Scientist: The target is bis(5'-adenosyl)-triphosphatase from Chlorophyta: MDKTVLVGREAVDRLFGPWTISRNEVFAESPLSFAFVNLKPVVPGHVLVAPKRVVKRFSSLTNDEVADLWQLAKVVGHGLESSAHDLFPDASRSRKPEYSLTLCIQDGPQAGQTVPHVHIHVLPRKEGDFENNDQVYDEIDDGEKGLTKQLDDESRRERTREEMAEEAGRFRALFYD

The starting minibinder is: GYREALNGLAKLAKIAAKRDLDYEMPIKYEPNEDGEEEAVGYIKVSKEKYDEFKKIVEENPEYKNVKVEILQ

Computed backbone of the complex, before any changes:
């Protein structure tokens, strides 16, 4: 895996739109982008990759930012997909399932964006995770609709900060060891 | 420092987002008076909103690490 886009994490909090993402929830960085664990993952390993600069729309990224963002998403996605069976074991299966990735941006409110900040959804997919593959897109949309409420009100969070920090720590080992 | 820049930008971002404004917010490291790198938060807004945001930042010391620029 080509990890040349990765840089050491600055161990600082990051902005995601008008919200602050704890440094403990960030698990990988490139010069212009960062990757962090999701408050509302659709599948195990569903993470977000966003530029460090708060910018609402994909077309407003510089060419360097576009390349950097997708290179980080590429590295992150490959690492999580390759390790998904070990990270998220499934004792109900008699053999290791086949894995794939879904990578998508909902660019703008009419596409379902709720946090005004470009972000790539990265989902490790596995054989049989949804009865109908199109269901995953409904789940992404539903997760995005609830995301701002959970960011605003900790009592609405489906995951604790400690759970998210622990998950981010597990993912760091994939990229920085 | 970085924390002050981040916190200031988060507050300004909530104002801009609530009003559905266009904005961008980079954090840059710039030399201070002593030549050391210091984090500075920028909020970039339209020309029409520049004077308003400049006033907000200047009137409140919590924004000491924040500067306002015209978007584009």

Colleague: Every structure here, and every gain, loss or neutral effect, is computed rather than measured.

Scientist: What does K14→Q/L21→V do to the binder?

Colleague: It is predicted to diminish binding. In the starting design, our template, K14 on the first helix rests against target P18 and forms a salt bridge with target D152, while loop residue L21 hydrogen-bonds through its backbone to target K56. Glutamine removes the charge, and valine may shift the loop. The candidate has no reliable bound pose, so neither explanation can be singled out.

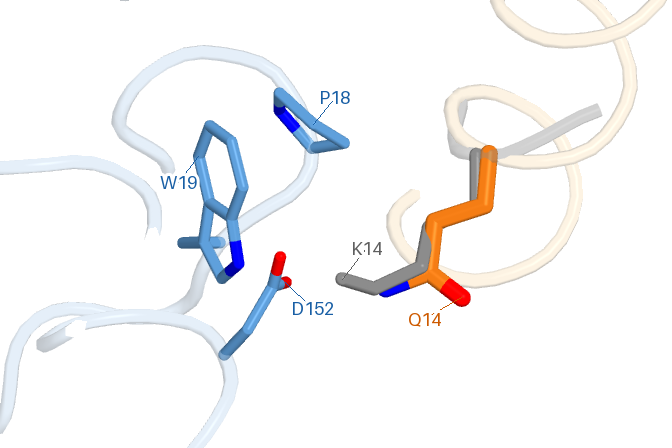
K14→Q is shown near target P18, W19 and D152, with the old side chain gray, the new one orange and target residues blue. Here and below, any dashes link polar atoms that lie close in one sampled model; the text counts only contacts that most of the models share.

Scientist: How about L6→D/D22→Q?

Colleague: That pair is computed to be unfavorable. The binder's helical L6 nestles among target D13, R14, L15 and T20, and its loop residue D22 pairs with target K56. The new contacts are uncertain, but burying an aspartate beside target D13 could be costly, and glutamine cannot keep a salt bridge.

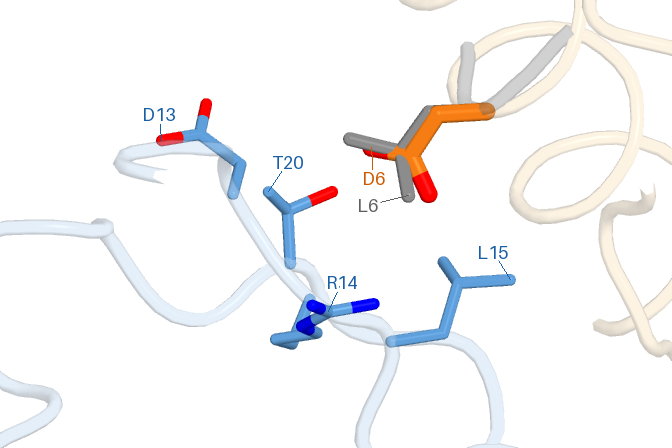
L6→D is overlaid on the template's pose beside target D13, R14, L15 and T20.

Scientist: And A17→L/M25→Y?

Colleague: Binding is predicted to diminish. Binder A17, on the first helix, only grazes target P18, whereas M25, on the first strand, lies against target V54 and shares a backbone hydrogen bond with it. Both swaps add bulk, so crowding is plausible, though no dependable complex emerges to show it.

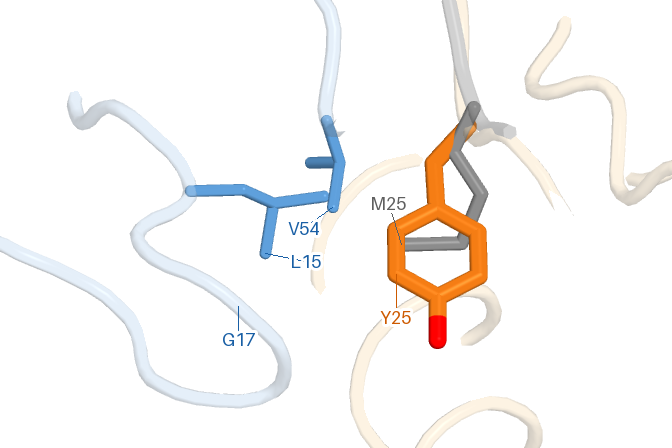
M25→Y appears with target L15, G17 and V54.

Scientist: What happens with E24→H/M25→V?

Colleague: This is also computed to be unfavorable, and the binder's placement is unresolved. Histidine gives up the negative charge that lets strand residue E24 pair with target R53. Valine next door has less reach than methionine and may cover target V54 less well.

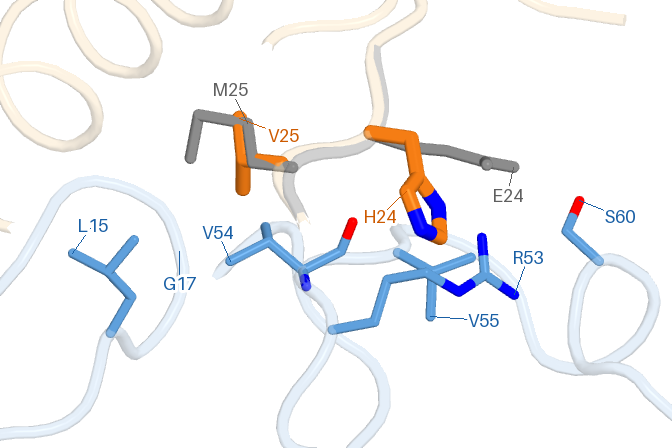
E24→H/M25→V is superimposed on the template's pose, with target L15, G17, R53, V54, V55 and S60.

Scientist: What about D20→Q/M25→L?

Colleague: Those swaps are predicted to diminish binding. Binder D20 forms a salt bridge from the loop to target K56, which neutral glutamine cannot do. Leucine stays hydrophobic but branches where methionine is slender. Without a trustworthy pose, either could be responsible.

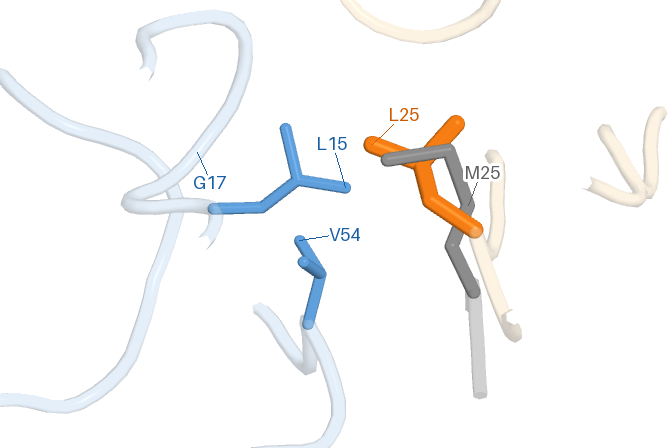
M25→L is drawn beside target L15, G17 and V54.

Scientist: And D20→W alone?

Colleague: It is computed to be unfavorable, with no clear docking arrangement. A large neutral ring replaces the acid that pairs with target K56. The cost belongs to this position, but might reflect either lost charge or added bulk.

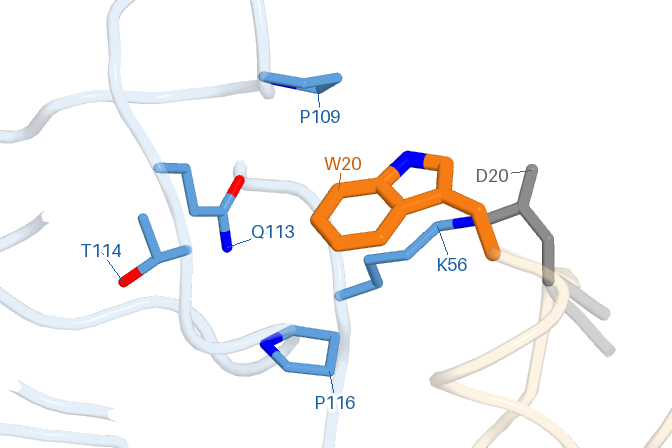
D20→W is shown with target K56, P109, Q113, T114 and P116.

Scientist: How does A13→G/D51→E fare?

Colleague: It is predicted to boost binding greatly, and becomes the template. A13 on the binder's first helix presses against target P18, which glycine only brushes, and binder E24 gains packing against target V55. Position 51, on the second helix, has no lasting target contact with either acid. Removing a methyl group may let the binder settle better, but the swaps come together, so neither gets sole credit.

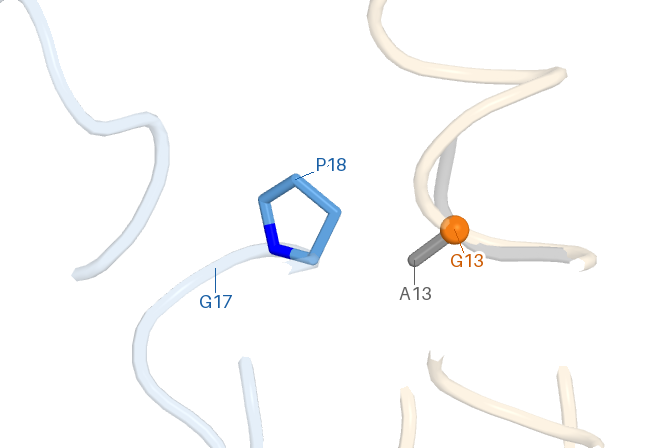
A13→G appears beside target G17 and P18.

Scientist: What does L9→I do on that template?

Colleague: It is computed to be strongly unfavorable. This helix position still meets target L15, and binder R3 gains a salt bridge with target D13. The binder's strand suffers, however: E24 loses its packing with target V55, M25 its backbone hydrogen bond with target V54, and P26 its packing with target R53. The altered side-chain shape may tilt the binder enough to loosen that strand.

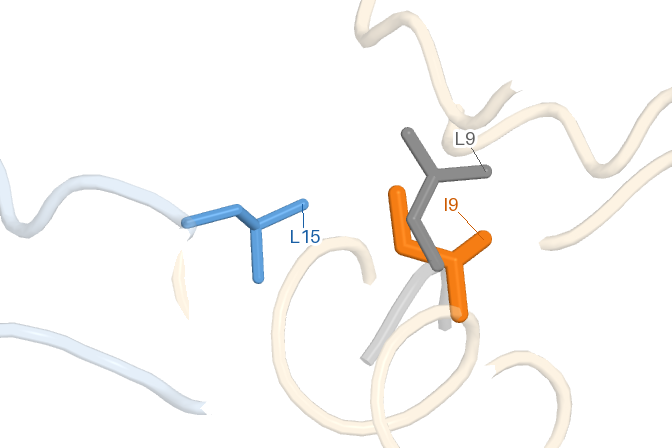
L9→I is drawn with target L15.

Scientist: And L9→T at the same spot?

Colleague: Threonine is predicted to diminish binding, though less severely. It too touches target L15, and binder M25 and I27 now join it there. Extra contacts evidently need not mean a better fit. Both isoleucine and threonine branch close to the backbone, so I infer that leucine's shape suits this site better.

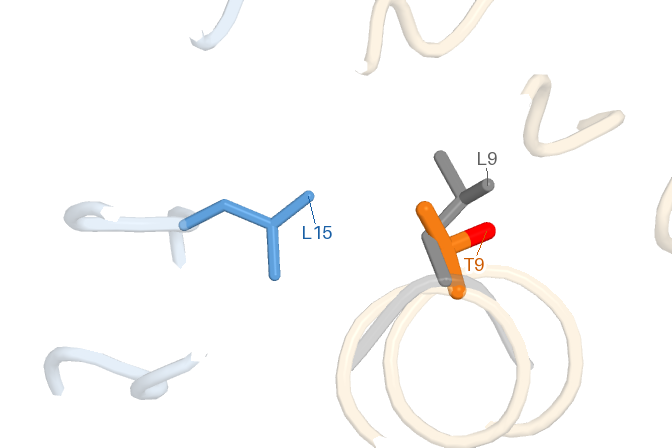
L9→T is shown next to target L15.

Scientist: What comes of G13→R/D22→L?

Colleague: A large drop in binding is predicted. In this template, binder G13 skims target P18, and binder D22 now hardly reaches target K56. The candidate cannot be placed with confidence. Arginine may be too big for the space, or leucine may suit the polar loop poorly.

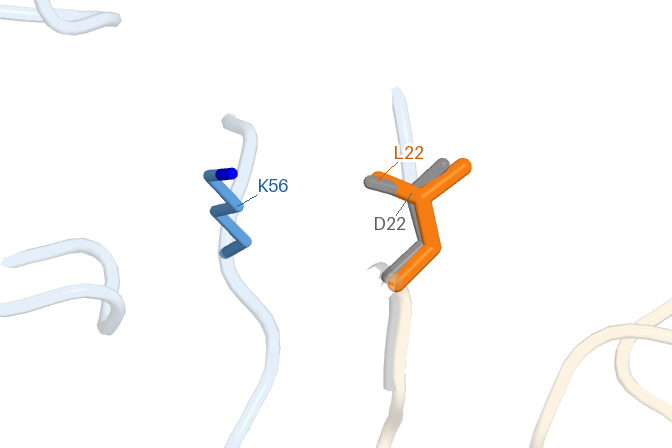
D22→L is laid over the template's pose near target K56.

Scientist: How about L6→F/A17→K?

Colleague: That candidate is computed to be highly unfavorable, with no settled binding mode. Phenylalanine may overfill leucine's niche among target D13, R14, L15 and T20. Lysine also puts a long, charged chain where alanine just reaches target P18, so the blame cannot be assigned.

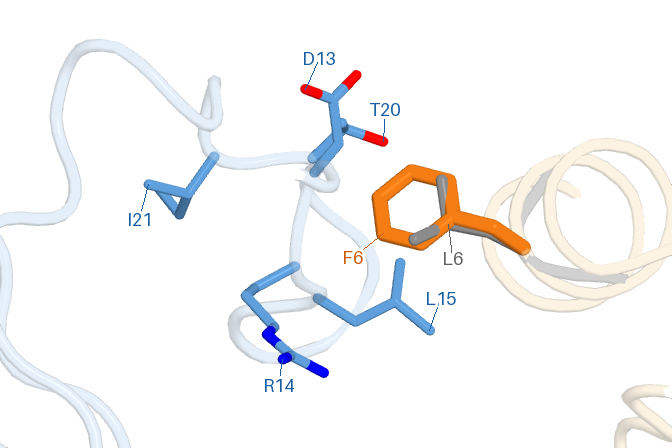
L6→F is overlaid on the template's pose among target D13, R14, L15, T20 and I21.

Scientist: And A10→M/M25→I?

Colleague: Together they are predicted to diminish binding sharply. The binder's helical A10 sits at the edge of contact with target L15, P18 and T20, perhaps leaving no room for methionine. Isoleucine could disturb the strand's fit against target V54. The modelled complex is too uncertain to decide.

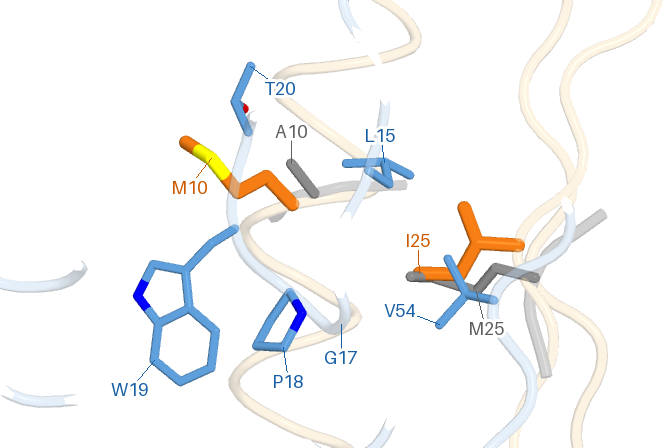
A10→M/M25→I appears with target L15, G17, P18, W19, T20 and V54.

Scientist: What is the effect of P26→N?

Colleague: It is computed to be favorable, and joins the template. Like proline, asparagine on the binder's strand leans on target R53. Elsewhere, binder R3 gains a salt bridge with target D13, while binder Y29 loses a hydrogen bond to target E10. Releasing proline's backbone constraint may help the strand adjust, but the local contacts do not explain the gain.

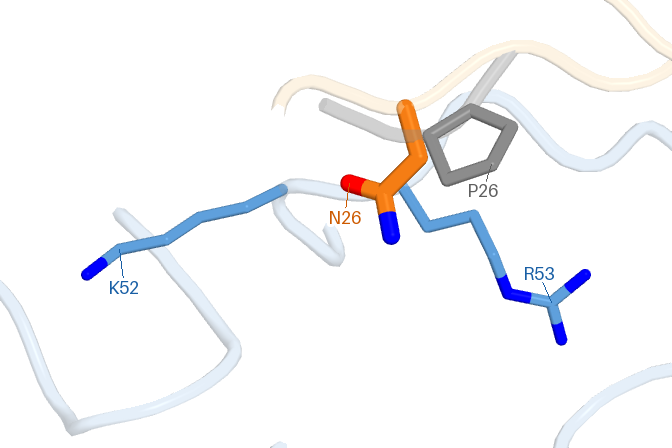
P26→N is shown beside target K52 and R53.

Scientist: What about L6→I?

Colleague: Predicted binding is essentially unchanged, so the template keeps leucine. Isoleucine is equally large and hydrophobic, and meets the same target residues, D13, R14, L15 and T20. Binder Y29 regains its hydrogen bond to target E10 and packs against it, while binder R3 loses its bridge to target D13. Those changes may offset each other.

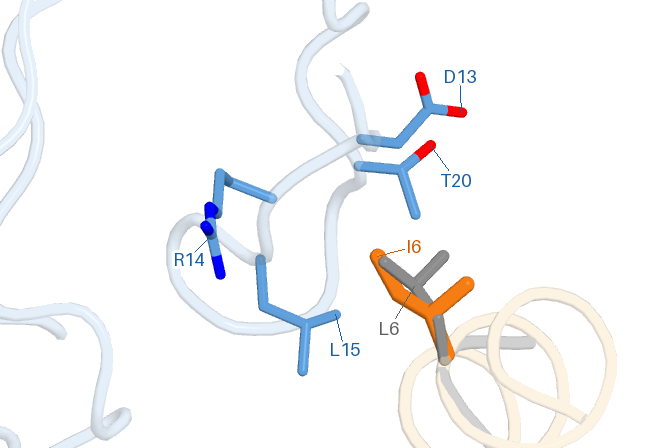
L6→I is drawn among target D13, R14, L15 and T20.

Scientist: And L6→Y?

Colleague: Tyrosine is predicted to diminish binding greatly. Leucine's packing against target D13, R14, L15 and T20 gives way to an uncertain pose. With isoleucine tolerated, this suggests a niche for a medium aliphatic side chain. The aspartate and phenylalanine candidates fit that reading, although each carries another swap.

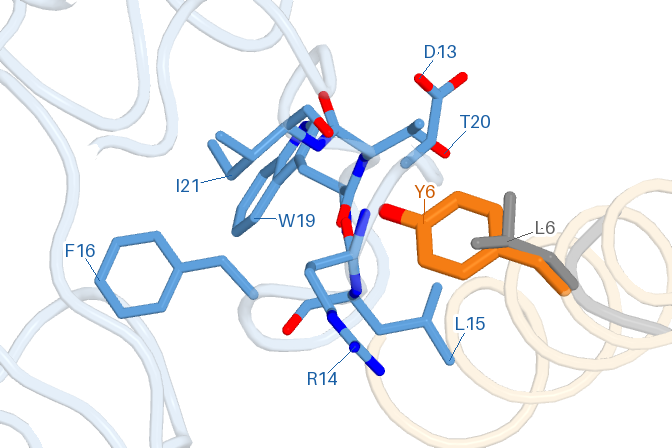
L6→Y is superimposed on the template's pose with target D13, R14, L15, F16, W19, T20 and I21.

Scientist: Which design comes out best overall?

Colleague: The one carrying A13→G/P26→N/D51→E, which has a confidently modelled interface and is predicted to bind far better than the start: GYREALNGLAKLGKIAAKRDLDYEMNIKYEPNEDGEEEAVGYIKVSKEKYEEFKKIVEENPEYKNVKVEILQ

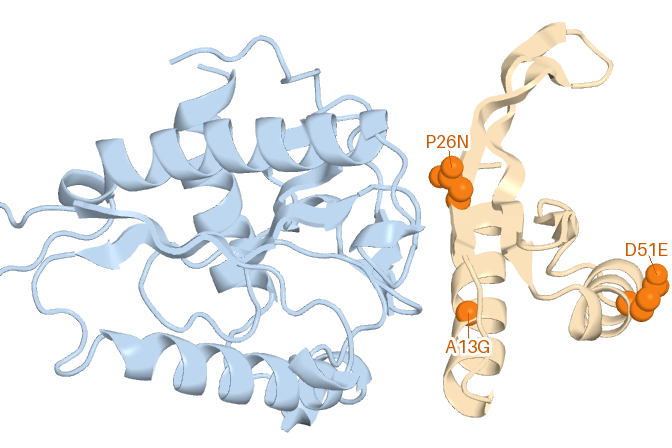
The whole final complex shows the target in pale blue and the binder in pale orange, with orange spheres marking A13→G/P26→N/D51→E.

Scientist: So what does this target want from a binder?

Colleague: The predictions favor a helix and a strand gripping together. On the binder's helix, Y2 covers target V12 and hydrogen-bonds to the backbone of target D13. Positive R3 pairs with that same aspartate, despite lying near target R23, and binder K14 rests on target P18. Hydrophobic packing centres on target L15, with leucine or isoleucine favored at binder position 6 and leucine at 9. Positions 10, 13 and 17 seem best kept small, though that evidence comes from paired swaps.

On the binder's strand, the predictions favor acidic E24 against target R53 and V55, flexible M25 along target V54, and asparagine over proline at 26. Methionine is only ever replaced alongside another swap, so its case is less certain. The binder's loop holds target K56 through the L21 backbone and the Y23 side chain. The computed outcomes argue against tyrosine at 6, and probably phenylalanine or aspartate there, as well as branching near the backbone at 9, tryptophan at 20, and changes that loosen the strand's backbone pairing with target V54.